# What does an Enterococcus glyoxalase family protein want from a minibinder?

The binder covers a mostly helical surface of its target, a glyoxalase family protein from Enterococcus. Hydrophobic and polar side chains mingle there, with strands and loops along one edge. The binder itself has 64 residues and two helices.

Target sequence: MNHIEIYVANLANTVQFYHWLLVCNLEFELDTHWVNGVTFRQGDCYLVFVEVAKEKQSMGYNRTHIGLNHLAFWATSRLKVDQIHDQLTIMNPTTLLYDQLYPFAGGQNQYAVYFEDPDRIKLEVVAV

Starting binder: QLAIILKPYSEQLKLFKEMLDQMEEEEDNGDEENKEQYKQFKKQYKKMKKQYRKYYRRLKRASQ

Computed backbone of the complex, before any changes:
């Protein structure tokens, strides 16, 4: 995988959220930033977020429609997954998904936390 | 528990301050898109500072 590009509603919200998730927790770095976009990188893989004009935002994102259902990221350990879950329970508890099944919502062989980003894109952080 | 969120917040405040400083330099030569993004990032930065102070006060009370 070289990169994924995602359109977002509010770049400031996106940068705050993904800096917390990717840079503070998952060993990504902020690569570049320009007027309506940002790139986060881990090695040869990167994510691009671009804010779209307001008139392009009326349809929004819906993970139950045809398209992207979610993105999943490796955590370096089960402890890191627990740390992210703890941080979400303090900062953004309403973004957590399937929390009654934590940490095995993806099955007994998947130690993971599921949550939403600012645009309600579903995310998973998983460890072995 | 509150301590695990203060470090990320302080790092994010530093990032946003740096980004705002860069936007101010570009504002002298910038267009309407730059001005709109500056406003949006400045609004978010102010919100983040309030959240940081809120969590800091909660941590301080819990230690008493």
């Amino acid at each position: 995988m070289n990169h994924i590009e995602i359109y977002v509603a509010n770049l400031a919200n996106t940068v705050q959220f993904y800096h917390w998730l990717l840079v503070c927790n998952l060993e990504f770095e902020l690569d570049t930033h320009w007027v309506n976009g940002v790139t986060f990188r881990q090695g040869d893989c990167y994510l691009v977020f671009v804010e779209v004009a307001k008139e392009k935002q009326s349809m929004g994102y819906n993970r139950t429609h045809i398209g992207l259902n979610h993105l999943a990221f490796w955590a370096t350990s089960r402890l890191k997954v627990d740390q992210i879950h703890d941080q979400l329970t303090i900062m953004n508890p309403t973004t957590l998904l399937y929390d009654q099944l934590y940490p095995f919502a993806g099955g007994q062989n998947q130690y993971a936390v599921y949550f939403e980003d600012p645009d309600r894109i579903k995310l998973e952080v998983v460890a072995v | 528990q509150l301590a695990i969120i203060l470090k990320p917040y302080s790092e994010q405040l530093k990032l946003f301050k740096e980004m705002l400083d860069q936007m101010e330099e570009e504002e002298d030569n910038g267009d309407e898109e730059n001005k709109e993004q500056y406003k949006q990032f400045k609004k978010q930065y102010k919100k983040m500072k309030k959240q940081y102070r809120k969590y800091y006060r909660r941590l301080k009370r819990a230690s008493q």

All structures here are computed, and every verdict on binding comes from a prediction about the interface, not a measurement. Each step makes one or more swaps in the running best binder and is compared with it.

## 1. Q44T

Binder Q44, on helix 2, rests on target A12 and hydrogen-bonds to target N13 and Q16. What happens with threonine there?

The variant ranks lower, and the start remains the running best. Threonine still meets target A12 and N13 but no longer reaches Q16, which may account for the drop.

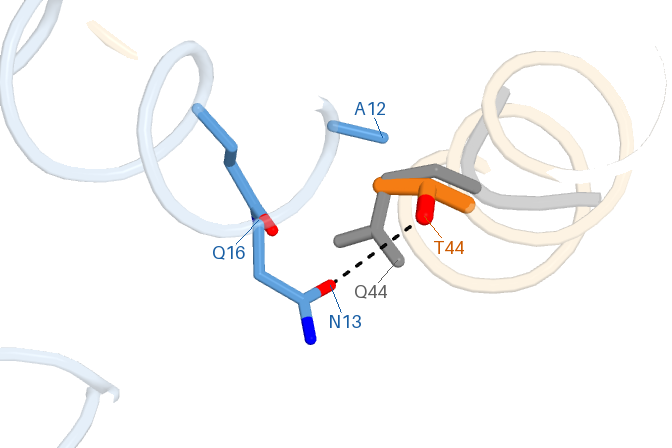
Q44T beside target A12, N13 and Q16, with the old side chain gray, the new one orange and target residues blue. The close-ups each come from a single predicted structure, whose polar contacts are dashed; the text goes by what most predictions agree on, which may be fewer bonds.

## 2. M19E/N34M/M48S

Binder M19 lies against target V15 and H33, binder N34 grazes target V35, and binder M48 meets target Q16. How does changing all three fare?

The design is far less likely to bind, by the model, and is dropped. It cannot be placed reliably on the target. Losing the original methionines' hydrophobic contacts is a plausible cause, but no single swap can be blamed.

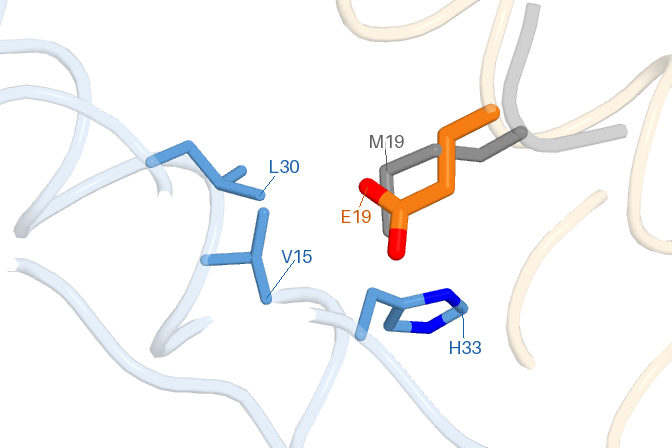
M19E laid onto the earlier design's pose, with target V15, L30 and H33.

## 3. S63Q

Binder S63, at the end of helix 2, has no lasting contact with the target. Does glutamine make a difference?

Predicted affinity is about the same, so serine stays. Glutamine finds no partner either. Binder Y9 and Y55 lose touch with target M91, apparently at little cost.

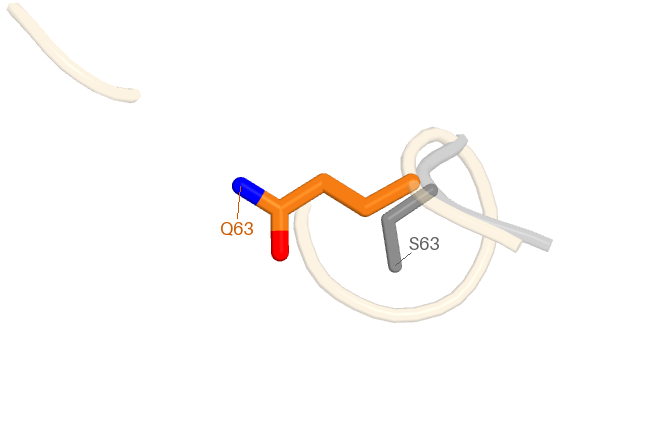
S63Q, with no target residue near enough to draw.

## 4. Q12T

On helix 1, binder Q12 hydrogen-bonds to the backbone of target Q16 and leans on target H19 and W20. What does a shorter polar side chain do?

The swap is predicted to be helpful and enters the running best. Threonine sits against target Q16 and H19 and hydrogen-bonds to the histidine. A compact side chain with a hydroxyl seems to suit this spot, though new contacts from binder E33 and Q40 may contribute.

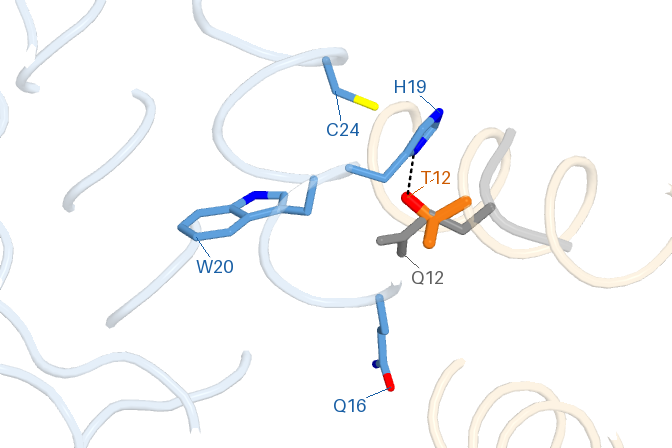
Q12T among target Q16, H19, W20 and C24.

## 5. F16L

The ring of binder F16, on helix 1, covers target A12, V15 and Q16. How does leucine compare?

It scores below the running best, so phenylalanine stays. Leucine touches only target Q16. It is still hydrophobic, but probably too small to cover the nonpolar patch formed by target A12 and V15.

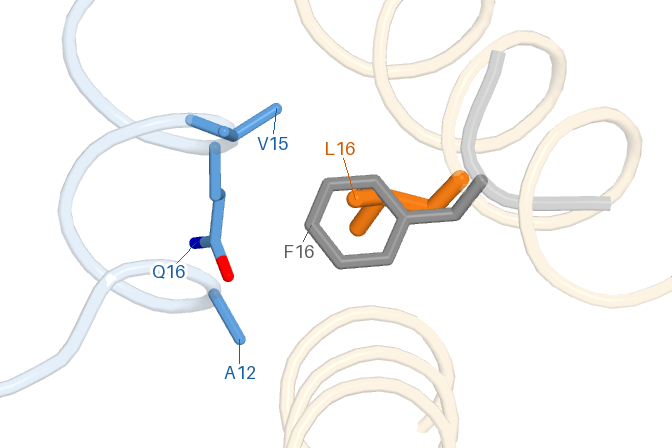
F16L facing target A12, V15 and Q16.

## 6. P8N

Binder P8, in helix 1, now rests against target W20 and C24. What comes of making it asparagine?

Predicted affinity is higher, and this becomes the running best. Asparagine keeps those contacts and adds a hydrogen bond to target Q87. That bond may explain the gain, as may the removal of proline, which lacks the backbone NH that helps hold a helix together.

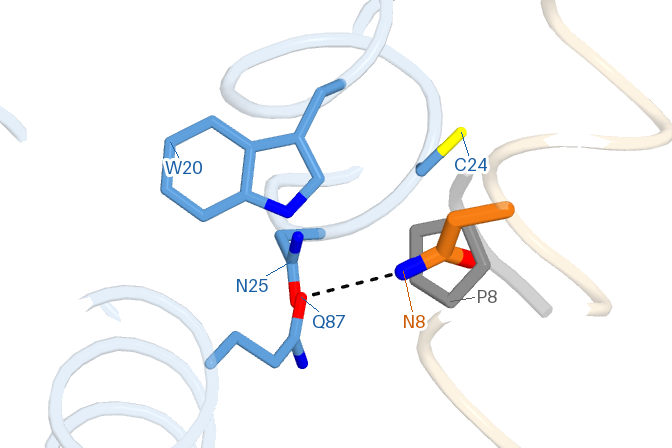
P8N with target W20, C24, N25 and Q87.

## 7. I5T/E11Q/E33D

Binder I5 touches target Q87, I90 and M91, and binder E11 touches target C24. Binder E33 lies along target V35 and N36, hydrogen-bonding to the latter. What do these swaps do together?

They leave the ranking about level and are not kept. Binder T5 retains only target M91, binder Q11 still meets target C24, and the shorter D33 hardly reaches the target loop. A new hydrogen bond from binder Y9 to target Q16 may offset the losses.

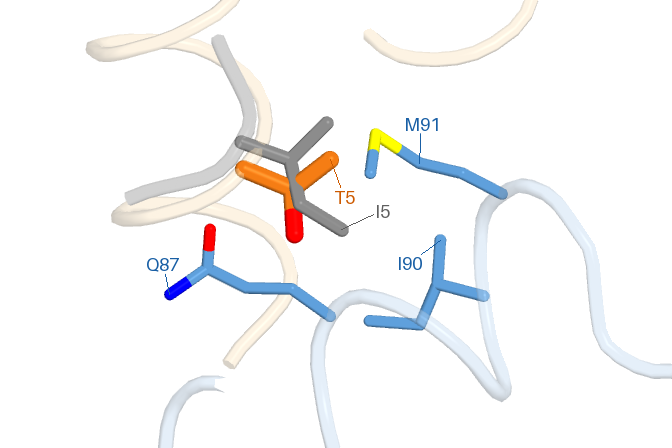
I5T next to target Q87, I90 and M91.

## 8. E33Q/F41H/Q51A

Along helix 2, binder E33 meets target V35 and N36, binder F41 covers target L11, A12 and V15, and binder Q51 hydrogen-bonds to target Q16. How does the design respond to replacing them?

It ranks far lower and is set aside. The binder shifts, its residues 33 and 51 disengage, and the new histidine hydrogen-bonds to target E51 instead of covering the hydrophobic patch. Losing that cover is a likely cause, although F41H is not tested alone.

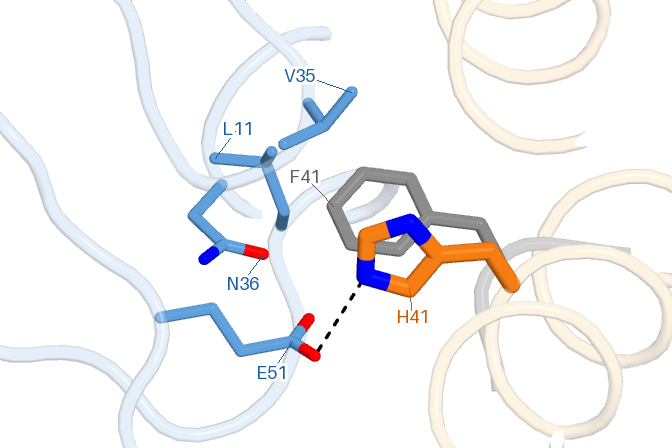
F41H, with the old binder laid onto the new pose, near target L11, V35, N36 and E51.

## 9. L15I/Q44N/Y55L

Binder L15 contacts target H19 and L30, binder Q44 contacts target A12, N13 and Q16, and binder Y55 contacts target I90 and M91. Where does this combination land?

It is predicted to be harmless but no help, and the running best stands. Asparagine preserves the glutamine's contacts, hydrogen bonds included. Binder I15 keeps only target H19, and binder L55 only target M91. The chemistry is broadly conserved, which may be why little changes.

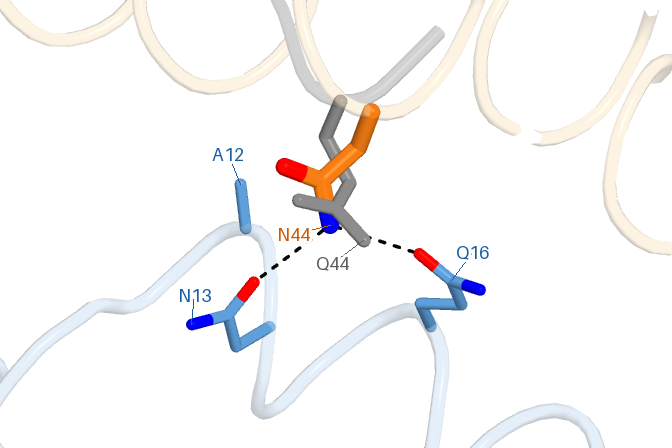
Q44N beside target A12, N13 and Q16.

## 10. M19H/Q44T/Y55M

Binder M19 now leans on target H33 alone, while binder Q44 and Y55 have the partners just described. What if they become histidine, threonine and methionine?

Predicted affinity falls, and the swaps are discarded. The histidine hydrogen-bonds to target H33, but binder M55 has no stable partner. Threonine bonds to target N13 and touches Q16, giving up the hydrogen bond there and the contact with target A12. Since Q44T ranks lower alone in step 1, it probably contributes here.

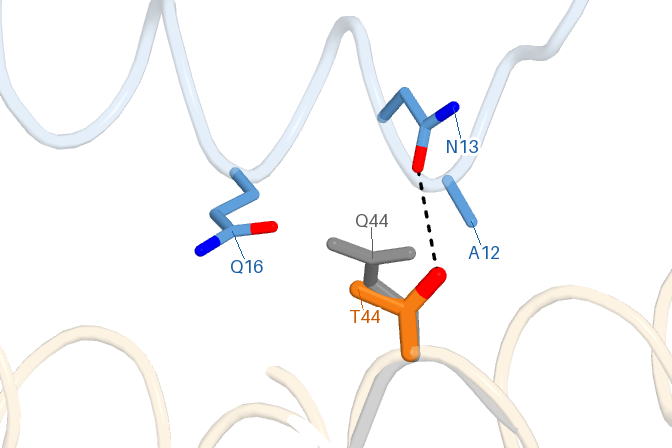
Q44T with target A12, N13 and Q16.

## 11. E11L/T12K/L15M

On helix 1, binder E11 meets target C24, binder T12 meets target Q16 and H19, and binder L15 meets target H19 and L30. What follows from changing this cluster?

The variant scores far below the running best and is dropped. The model finds no dependable placement, so new contacts cannot be read. A long, charged lysine may fit poorly where threonine nestles, but the other swaps could share responsibility.

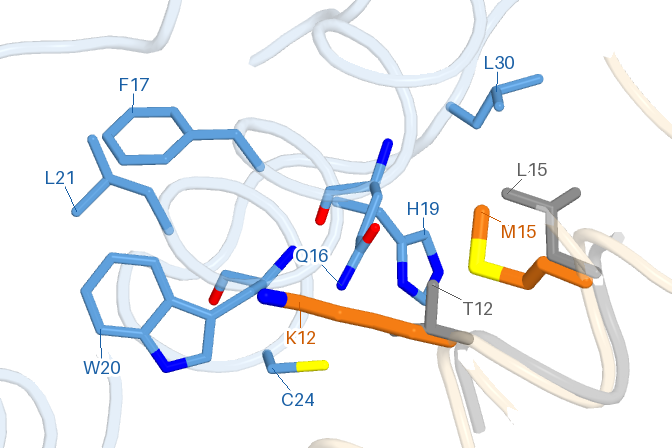
T12K and L15M laid onto the earlier design's pose, with target residues including Q16, H19, W20, C24 and L30.

## 12. M19L

Binder M19 rests on target H33. What does leucine do in its place?

The two designs rank about equally, and methionine stays. Leucine lies against the same histidine, suggesting that either hydrophobic side chain can supply this contact.

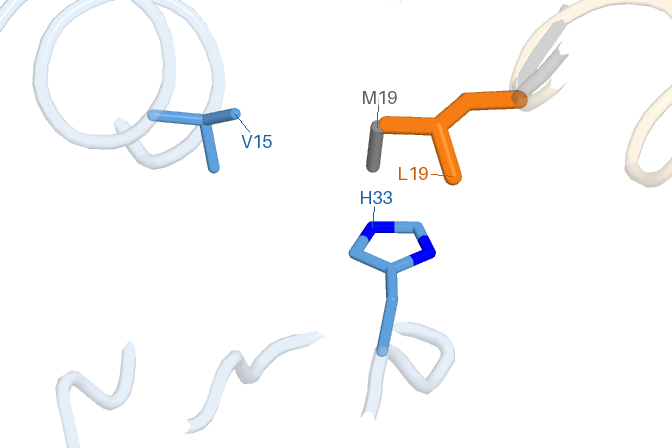
M19L near target V15 and H33.

## 13. Q22E

Binder Q22, on helix 1, only brushes target H33. Does a negative charge matter here?

The swap is predicted to be neutral and is not adopted. Glutamate forms a hydrogen bond to target H33, but a bond at the rim of an interface may gain little over one to water.

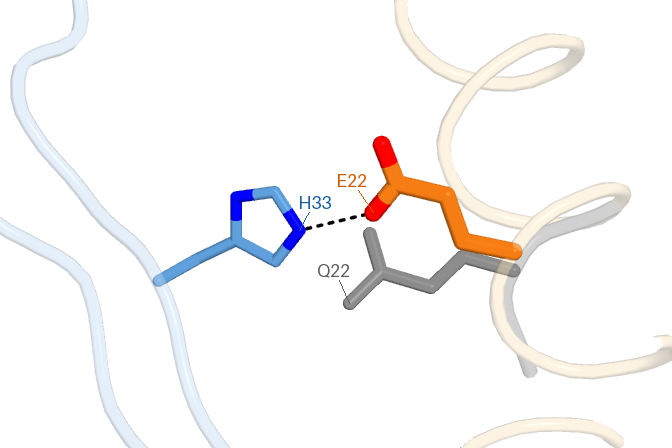
Q22E beside target H33.

## 14. N34Y/Q37K/Q44V

On helix 2, binder N34 skims target V35, while binder Q37 rests on that valine and hydrogen-bonds to target E51. Binder Q44 touches target A12 and bonds to target N13 and Q16. What happens when all three amides are replaced?

The design is more likely to bind, by the model, and all three swaps join the running best. Tyrosine lies against target V35 and hydrogen-bonds to its backbone. Lysine keeps the valine contact, bonds to target N36 and forms a salt bridge with target E51. Binder V44 sits on target A12 and Q16 without hydrogen bonds. Charge pairing and a closer fit to the loop plausibly help, but the credit cannot be divided.

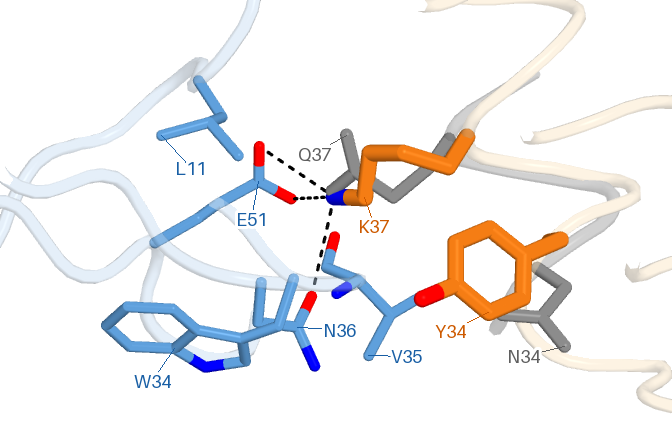
Q37K and N34Y with target L11, W34, V35, N36 and E51.

## 15. Q1M/E36Q/M48L

Binder Q1, at the tip of the chain, touches target D86. Binder E36 has no regular partner, and binder M48 meets target Q16. What is the effect of swapping these?

Predicted affinity hardly moves, so none is carried forward. Methionine spreads across target D86, Q87 and I90, binder Q36 stays unengaged, and leucine keeps the contact with target Q16. Extra contact at a mobile chain end may be worth little.

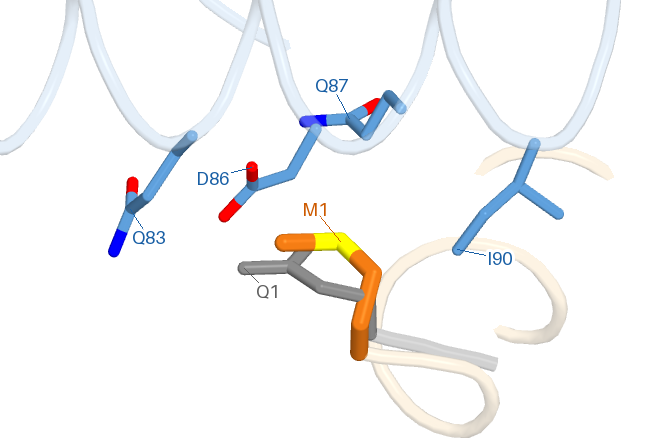
Q1M alongside target Q83, D86, Q87 and I90.

## 16. Q22E

In the current running best, binder Q22 already hydrogen-bonds to target H33. How does glutamate fare in this setting?

It again scores about level, and glutamine stays. Glutamate bonds to the same histidine, so the charge appears to add nothing.

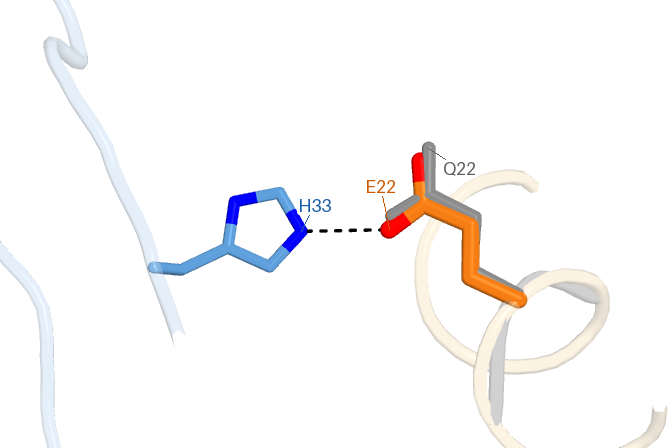
Q22E facing target H33.

## 17. Q40R

Binder Q40, on helix 2, touches target N10 and A12 and hydrogen-bonds to target E51 and the A12 backbone. What does arginine bring?

The swap is predicted to be harmful and is rejected. Arginine makes a salt bridge with target E51 but loses the other contacts, and binder Y34 loses its bond to the backbone of target V35. With binder K37 already paired to that glutamate, another positive charge probably cannot repay the lost fit.

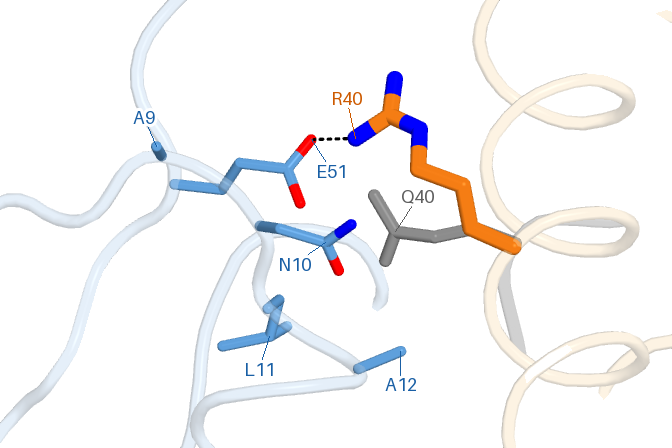
Q40R among target A9, N10, L11, A12 and E51.

## 18. M19L

Binder M19 still lies against target H33. How does leucine compare now that helix 2 has changed?

The ranking is essentially unchanged, and so is the running best. Leucine again keeps the histidine contact, which suggests that methionine's sulfur is not needed.

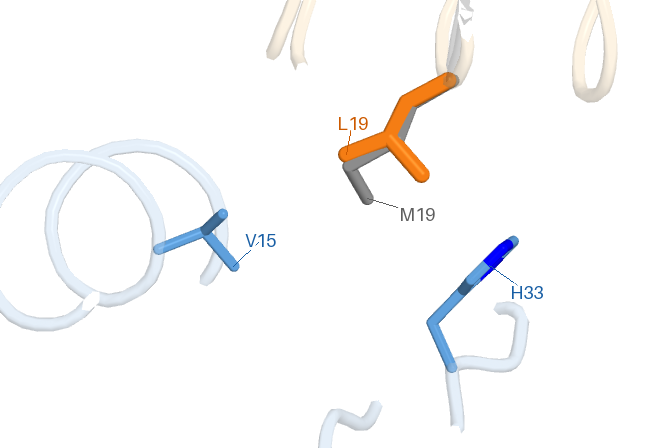
M19L with target V15 and H33.

## Which design ranks highest overall?

The best design carries P8N/Q12T/N34Y/Q37K/Q44V. It ranks far above the start, and its interface is predicted with confidence.

Final binder: QLAIILKNYSETLKLFKEMLDQMEEEEDNGDEEYKEKYKQFKKVYKKMKKQYRKYYRRLKRASQ

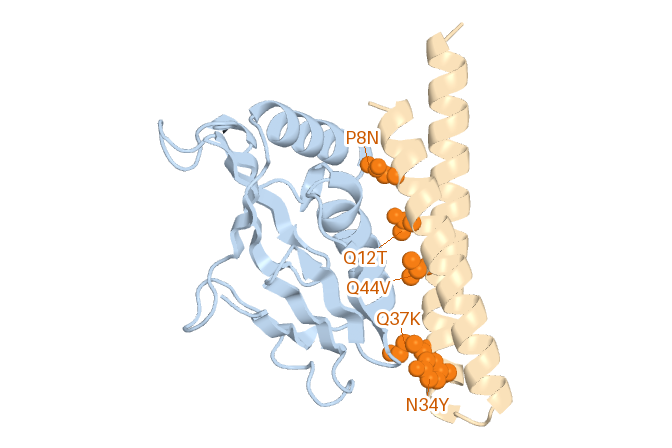
The whole final complex, with the target pale blue, the binder pale orange and side chains that differ from the start as orange spheres.

## What does this target want?

The predictions favor large hydrophobic rings at binder positions 16 and 41, over the patch formed by target L11, A12 and V15. The evidence is direct for binder F16, while that for F41 comes from a combined step. On helix 1 they also favor compact polar residues: asparagine at 8, bonding to target Q87, and threonine at 12, bonding to target H19.

On helix 2, they favor binder Y34, K37 and V44 as a set, with the first two engaging the target's V35 loop and the lysine pairing with target E51. Glutamine suits binder position 40, where it links target E51 to the backbone of target A12. Position 44 seems to accept an amide or a small hydrophobic side chain that touches both target A12 and Q16. Binder positions 19, 22 and 63 tolerate leucine, glutamate and glutamine, respectively.

The predictions argue against F16L, Q44T and Q40R individually. The steepest falls come with combinations that put polar residues in place of hydrophobic ones at binder 19 and 48 or at 41, or that place lysine at 12, so those combinations are best avoided.